# Shaping a minibinder against a Caulobacter phosphopantetheine-binding protein

A lone glutamate is the only acidic residue in the site considered here, which is otherwise a mixture of nonpolar and polar side chains with one arginine. The target is a phosphopantetheine-binding protein from a Caulobacter species, possibly a single domain of that protein, and the binder is a helical miniprotein of 87 residues.

Target sequence: MSAQAMVKQDGGQDSVRRVLALVDAMLARKQRPAAAPDGDLREAGLSSLDTVNLMLAVEGEFDLFLPQDEMTPENFRSAEAIARLVERVA

Starting binder sequence: MSEERRARLRRILELLLETFLAHFEEDSEEAREVRRAHGYGSREEFVAVMQAAVENAEDDEEAMARVIARLARFIRELDELAEERRQ

Modelled complex:
């Protein structure tokens, strides 16, 4: 099997990994298991205030400002969704 | 330094306001409980008061910090009530 077939292409592997690191740090503080890349973050245990903190952490991690009209529950539903948003804005 | 701090406060304020508005658009039992606990007779009044507070803060650092604290408290209370209703 080719090595290229094993490479993850969604949102760039680095972006998803970096978002997951932020998410998992918050979940660990709440004694919750690590999130799946496509897992719903509310179901994983992030509160509304956690989500605001995550939005800020994402801006700091990627050195960007997210457009206000992109600050939606759908765009922050999962680490993969956040990574896709980051790549659109970058 | 103060301009950078104002920009950061403005961003935090925007994020908190959007989160607050999303909760009250749902008009959940938690949202109604928080609203009543703080003496507001209707959702529309509560939302309008908070939107006006954000607008009136403009770029005044002290005013922005006060509104940030108010919004963060309401959101934390909503989160706490939602957690209680889960178990």
């Amino acid at each position: 099997m080719s090595a290229q077939a094993m490479v993850k292409q969604d949102g760039g592997q680095d972006s998803v990994r970096r978002v997951l690191a932020l998410v998992d740090a918050m979940l660990a503080r709440k004694q919750r298991p690590a999130a799946a890349p496509d897992g719903d973050l509310r179901e994983a245990g992030l509160s509304s205030l956690d989500t605001v903190n995550l939005m800020l952490a994402v801006e700091g991690e990627f050195d960007l400002f997210l457009p206000q009209d992109e600050m939606t529950p759908e765009n922050f539903r999962s680490a993969e969704a956040i990574a896709r948003l980051v790549e659109r804005v970058a | 330094m103060s301009e950078e701090r104002r920009a950061r406060l403005r961003r935090i304020l925007e994020l908190l306001l959007e989160t607050f508005l999303a909760h009250f658009e749902e008009d959940s039992e938690e949202a109604r409980e928080v609203r009543r606990a703080h003496g507001y007779g209707s959702r529309e009044e509560f939302v309008a008061v908070m939107q006006a507070a954000v607008e009136n803060a403009e770029d005044d650092e002290e005013a922005m910090a006060r509104v940030i604290a108010r919004l963060a408290r309401f959101i934390r209370e909503l989160d706490e009530l939602a957690e209680e209703r889960r178990q």

All structures and binding effects were predicted in silico, and none was measured. Each variant was built on the running best and compared with it. The starting design, which first held that role, could not be placed on the target with confidence.

## The binder's first and fourth helices

The complex formed with the binder bearing R11N was predicted to be looser than with the running best. The substitution replaced a long, positively charged side chain on helix 1 with a short, neutral amide. Neither binder had a reliable pose, so no particular contact could be blamed.

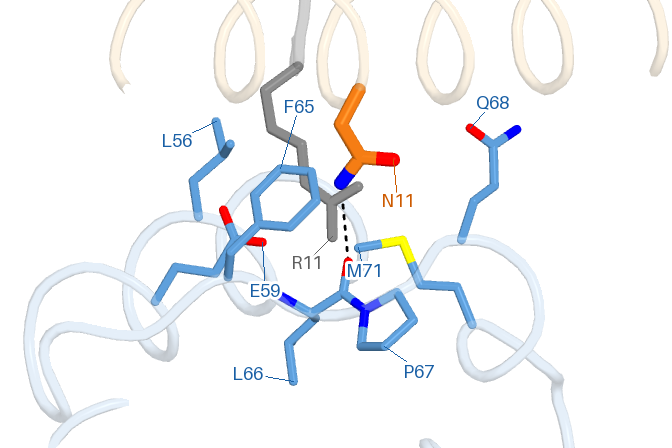
R11N near target L56, E59, F65 and L66, with the old side chain in gray, the new one in orange and target residues in blue. Here and below, any dashes link polar atoms that lie close in one sampled model; only those that persist from model to model count as bonds in the text.

Next came R11Q, and this binder was also predicted to bind more weakly. Glutamine reaches farther than asparagine but is equally uncharged. Its placement remained uncertain, and the starting design stayed.

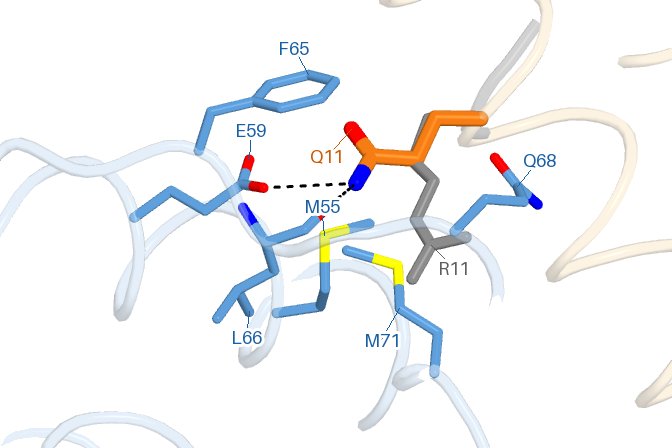
R11Q near target M55, E59, F65 and L66, with the old binder laid onto the new pose.

For predicted binding, the combination of R11K, E18T and D79G was harmful. Lysine kept the positive charge at position 11, while the other substitutions removed acids from helices 1 and 4. Glycine tends to destabilize helices, but with simultaneous changes and no dependable pose, the cause stayed open.

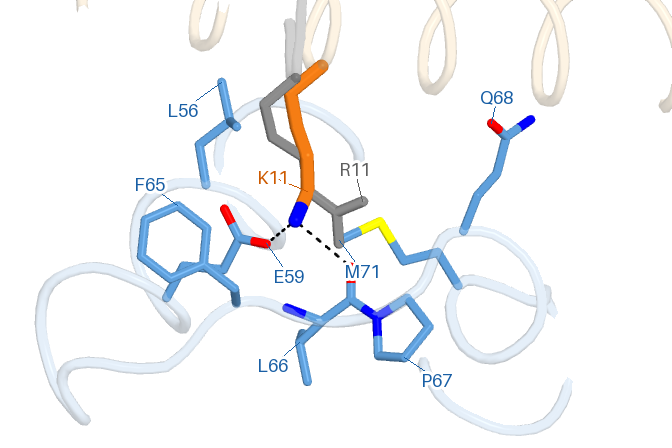
R11K beside target L56, E59, F65 and L66.

With E18L and D79K, the complex was likely looser than with the running best. One acid became nonpolar and the other reversed its charge. Again the model settled on no trustworthy arrangement that could explain the loss.

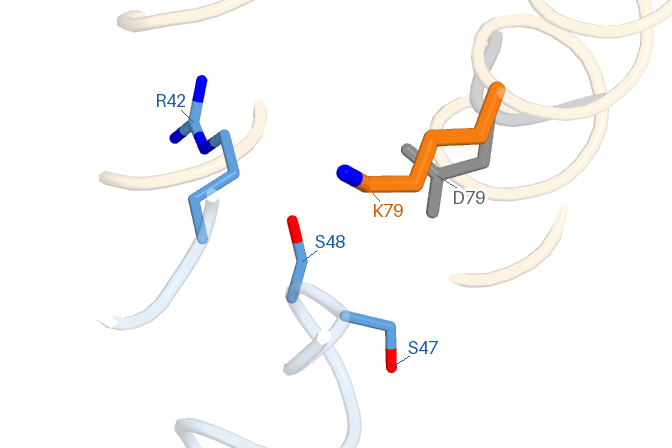
D79K near target R42, S47 and S48, with the old binder laid onto the new pose.

A variant carrying E14L, I75H and D79Q was predicted to bind more weakly too. It made helix 1 more hydrophobic and put a polar ring and a neutral amide on helix 4. Its contacts were just as uncertain, and the starting sequence remained the running best.

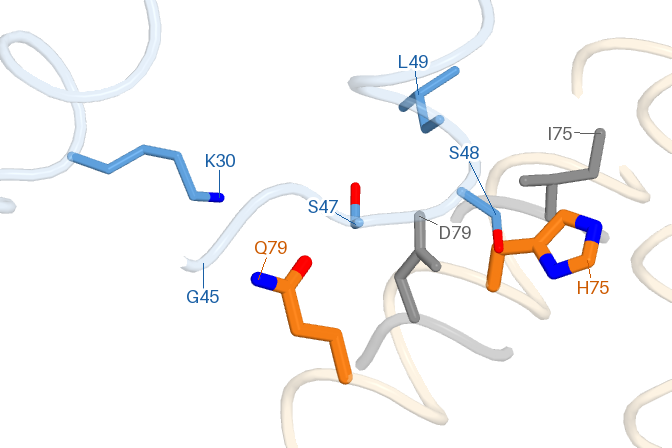
D79Q and I75H near target S47, S48 and L49.

## Helix 1 and the target surface from V52 to F65

L15I was beneficial for predicted binding. The binder now had a credible pose, in which I15 on helix 1 rested against target V52, M55, L56 and M71. Isoleucine is as large as leucine but branches closer to the backbone, a shape that may have fitted this nonpolar patch better. This variant became the running best.

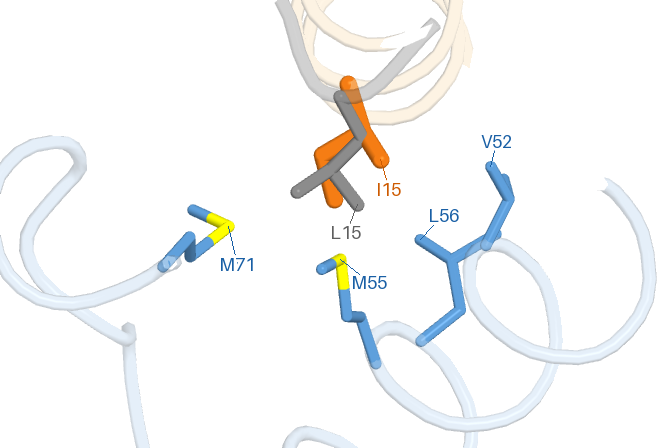
L15I among target V52, M55, L56 and M71.

The complex with the binder bearing R11L was likely far looser. In the running best, R11 formed a salt bridge with target E59, packed against E59 and F65, and hydrogen-bonded to the backbone of L66. Leucine can pack but can make neither polar interaction, which probably explained why the variant no longer had a convincing pose.

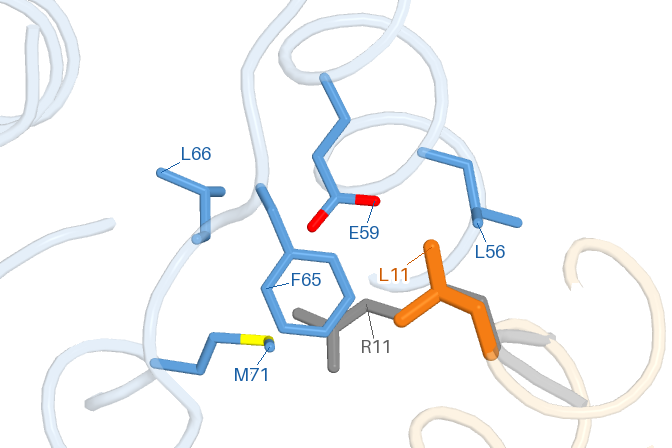
R11L near target E59, F65 and L66, with the variant laid onto the earlier design's pose.

The L16A binder was predicted to bind much more weakly than the running best. L16 on helix 1 had lain against target V52, and with alanine the binder could not be placed reliably. A methyl group presumably left that hydrophobic contact unfilled, though the leucine may also have supported the binder's own fold. L16 was kept.

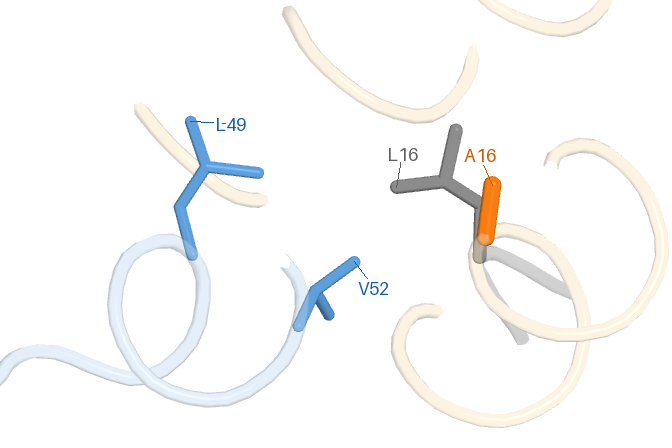
L16A near target L49 and V52, with the variant laid onto the earlier design's pose.

## Along helix 1, between target M71 and E59

A22Q was strongly beneficial for predicted binding. Alanine, farther along helix 1, had made no lasting contact with the target, whereas glutamine hydrogen-bonded to the backbone of M71 in a target loop. Binder E18 also began to pack against M71. Loops often leave backbone groups exposed, and the longer side chain apparently reached one. Q22 was carried forward.

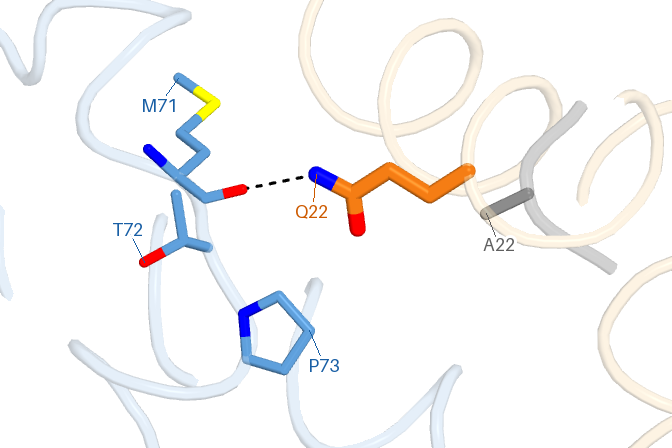
A22Q beside target M71, T72 and P73.

With S2P, I15V and T19V together, the complex was likely tighter than with the running best. Position 2 stayed off the interface, and the smaller V15 kept the contacts with target V52, M55, L56 and M71. At position 19, threonine had touched V52, while valine touched both V52 and M55.

Exchanging a hydroxyl for a methyl group without changing shape is a sensible match for a nonpolar surface. Still, no substitution was tested alone, so the gain belonged to the set, and all three were retained.

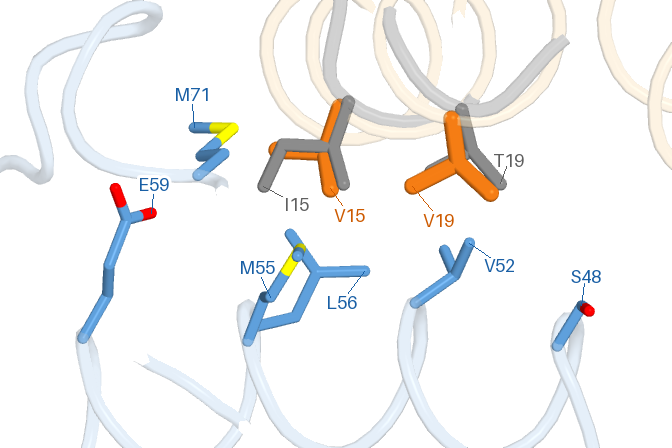
I15V and T19V near target V52, M55, L56 and M71.

The R11H binder was predicted to bind far more weakly. Histidine packed against target E59 and F65 and hydrogen-bonded to E59, but the salt bridge and the bond to the L66 backbone disappeared. Elsewhere, binder E14 gained a backbone-mediated hydrogen bond with target Q68 and Q22 met P73, while E18 left M71. A shorter, mostly neutral ring evidently could not replace arginine, even with new contacts nearby, and R11 stayed.

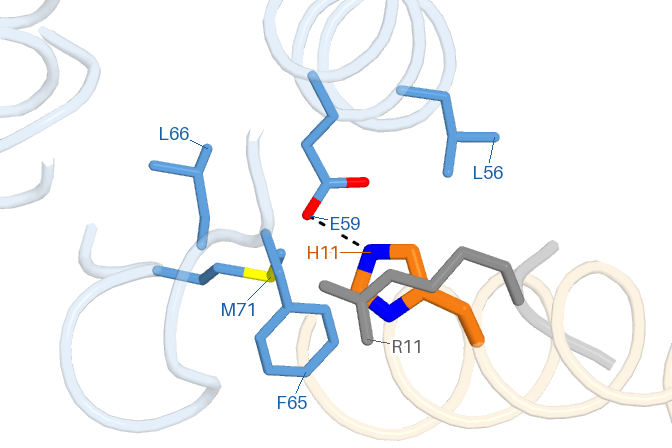
R11H beside target E59, F65 and L66.

For predicted binding, the pair E18I and E26R was beneficial. E18 had packed against target M71 only, and I18 lay against Q68 as well. Position 26, in a binder loop, made no steady contact with the target as either glutamate or arginine.

Broader packing was a plausible explanation, but the pair also made the binder more positive, and the effects were not separated. The earlier variants containing E18T or E18L had included other changes and lacked a reliable pose, so they could not settle the question. Both new substitutions joined the running best.

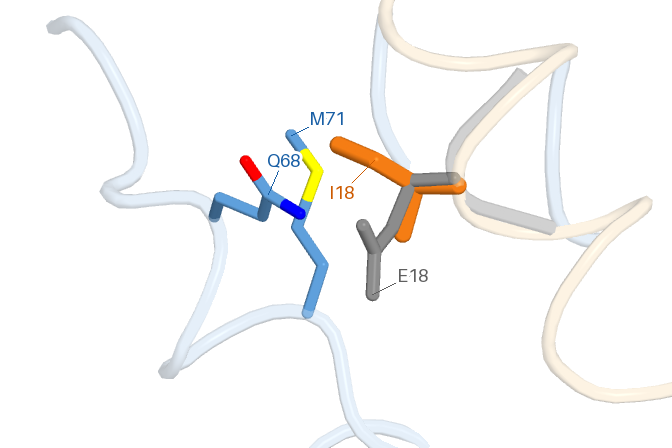
E18I beside target Q68 and M71.

## Across the site from S48 to E59

The complex with the binder bearing I75Q was likely looser. I75 on helix 4 had packed against target S48 and L49. Glutamine still touched L49 and made a hydrogen bond to S48, but binder H23 lost its own hydrogen bond to that serine. The variant seemed to have traded one polar contact for another while giving up nonpolar packing, and I75 was kept.

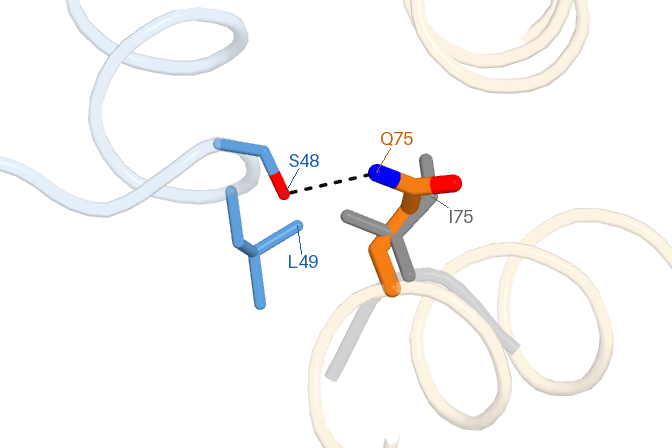
I75Q beside target S48 and L49.

R11Q was then evaluated in the current background, where it was predicted to bind far more weakly than the running best. Arginine had been engaging target E59, F65 and the L66 backbone, and without it the pose became unreliable. Glutamine can donate hydrogen bonds, so its shorter reach and missing charge were the likely shortcomings.

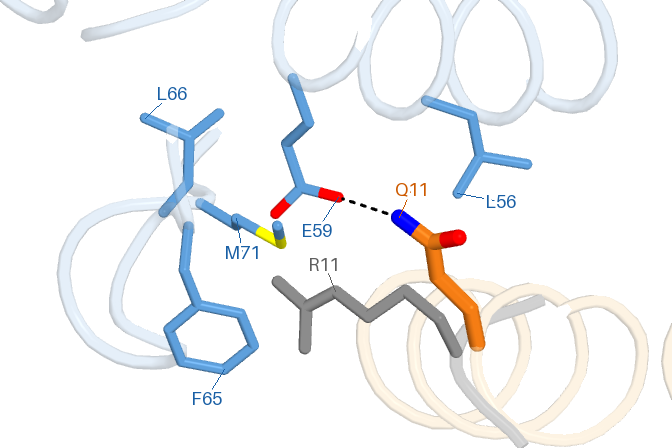
R11Q near target E59, F65 and L66.

V19Y was very harmful to predicted binding. Tyrosine kept valine's contacts with target V52 and M55, and also packed against and hydrogen-bonded to S48. Binder A72 reached target L49, and binder D79 formed a salt bridge with target R42.

However, binder H23 lost both its packing and its hydrogen bond with S48, and D79 lost its bond to the L49 backbone. The large ring probably displaced a well-fitted arrangement around the serine, which the added contacts did not make up for. V19 remained.

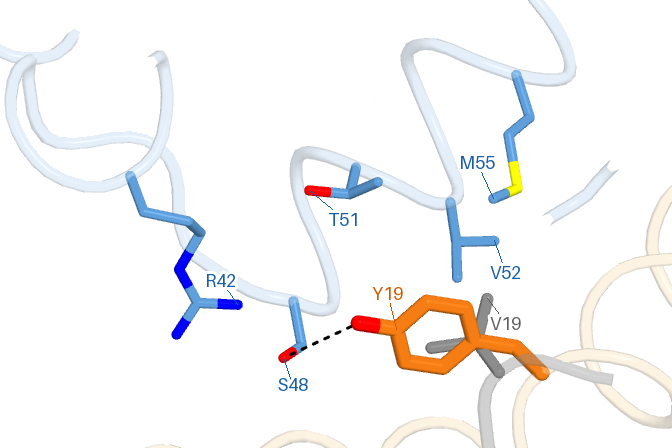
V19Y near target R42, S48, V52 and M55.

With I12N, V19F and E83Q, the complex was likely much looser than with the running best. N12 still touched target L56, though it now presented a polar amide to a hydrophobic residue, and position 83 stayed clear of the target. F19 added target T51 to the contacts with V52 and M55, but binder H23 again left S48, and binder R76 left L49.

The resemblance to V19Y suggested that an aromatic ring was too bulky here, although I12N could have shared the blame. The set was not adopted.

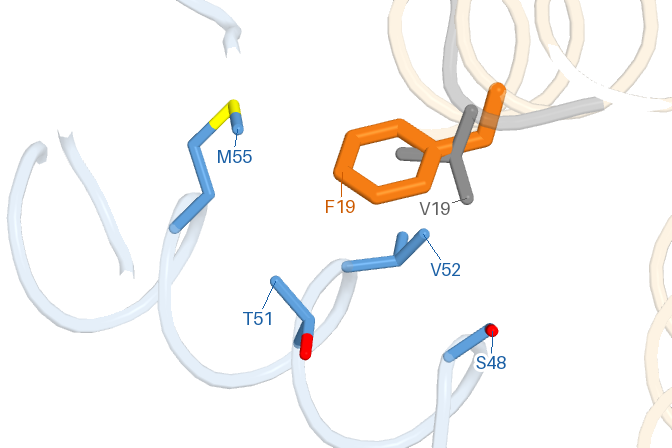
V19F near target S48, T51, V52 and M55.

A binder carrying R11Y, H23T and D79Q was predicted to bind far more weakly. It had no dependable pose, and each replaced residue had made polar contacts. R11 had engaged target E59 and the L66 backbone, and H23 had hydrogen-bonded to S48. D79 had packed against and hydrogen-bonded to S47 and S48, and had also bonded to the backbone of S48 and L49.

A carboxylate is well suited to accepting bonds from serine hydroxyls and backbone amides, so glutamine may have been a poor substitute. Yet replacing R11 alone had already caused large predicted losses, which left the separate costs of H23T and D79Q unknown. The running best was unchanged.

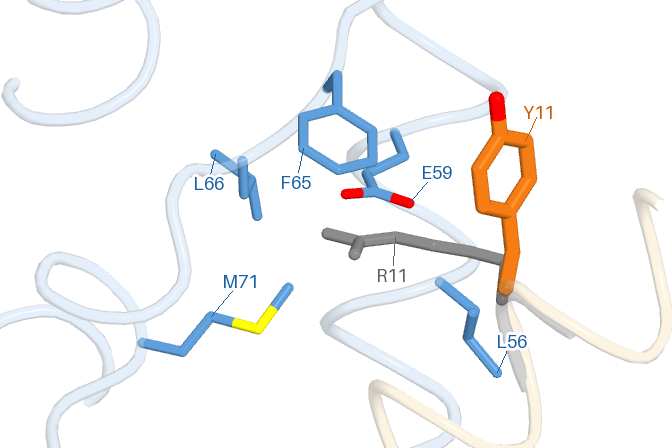
R11Y near target E59, F65 and L66, with the variant laid onto the earlier design's pose.

## The whole interface

The best design overall carried S2P, L15V (by way of isoleucine), E18I, T19V, A22Q and E26R. It was predicted to bind far better than the starting design, with a confidently modelled interface.

Final binder sequence: MPEERRARLRRILEVLLIVFLQHFERDSEEAREVRRAHGYGSREEFVAVMQAAVENAEDDEEAMARVIARLARFIRELDELAEERRQ

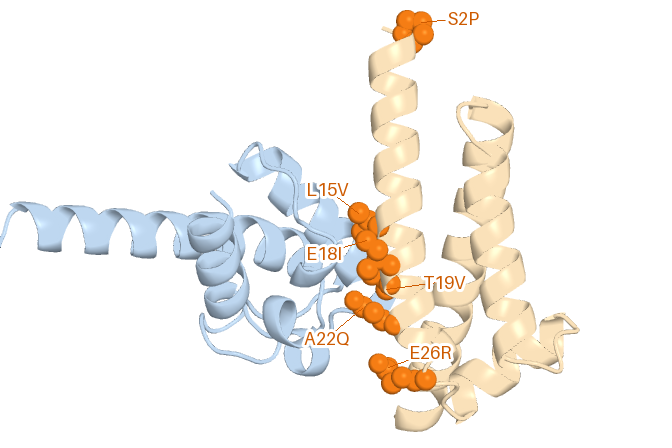
The final complex, with the target in pale blue, the binder in pale orange and side chains that differ from the start as orange spheres.

The predictions favored a binder with an aliphatic center and polar contacts around it. Against target V52, M55, L56 and M71, they favored compact, branched side chains at binder positions 15 and 19, flanked by I12, L16 and I18. Shrinking L16 to alanine was costly, as was each variant with an aromatic ring at position 19.

At one edge, they favored arginine at position 11, able to reach target E59, F65 and the L66 backbone together. No variant replacing it did as well. Glutamine at position 22 supplied a hydrogen bond to the backbone of target M71.

Around target S47, S48 and L49, the favored designs kept the hydrogen bonding of binder H23 and D79, a nonpolar I75 and the packing of R76, although H23, R76 and D79 were never substituted alone. The predictions argued against adding bulk or new polar groups there at the expense of contacts already in place.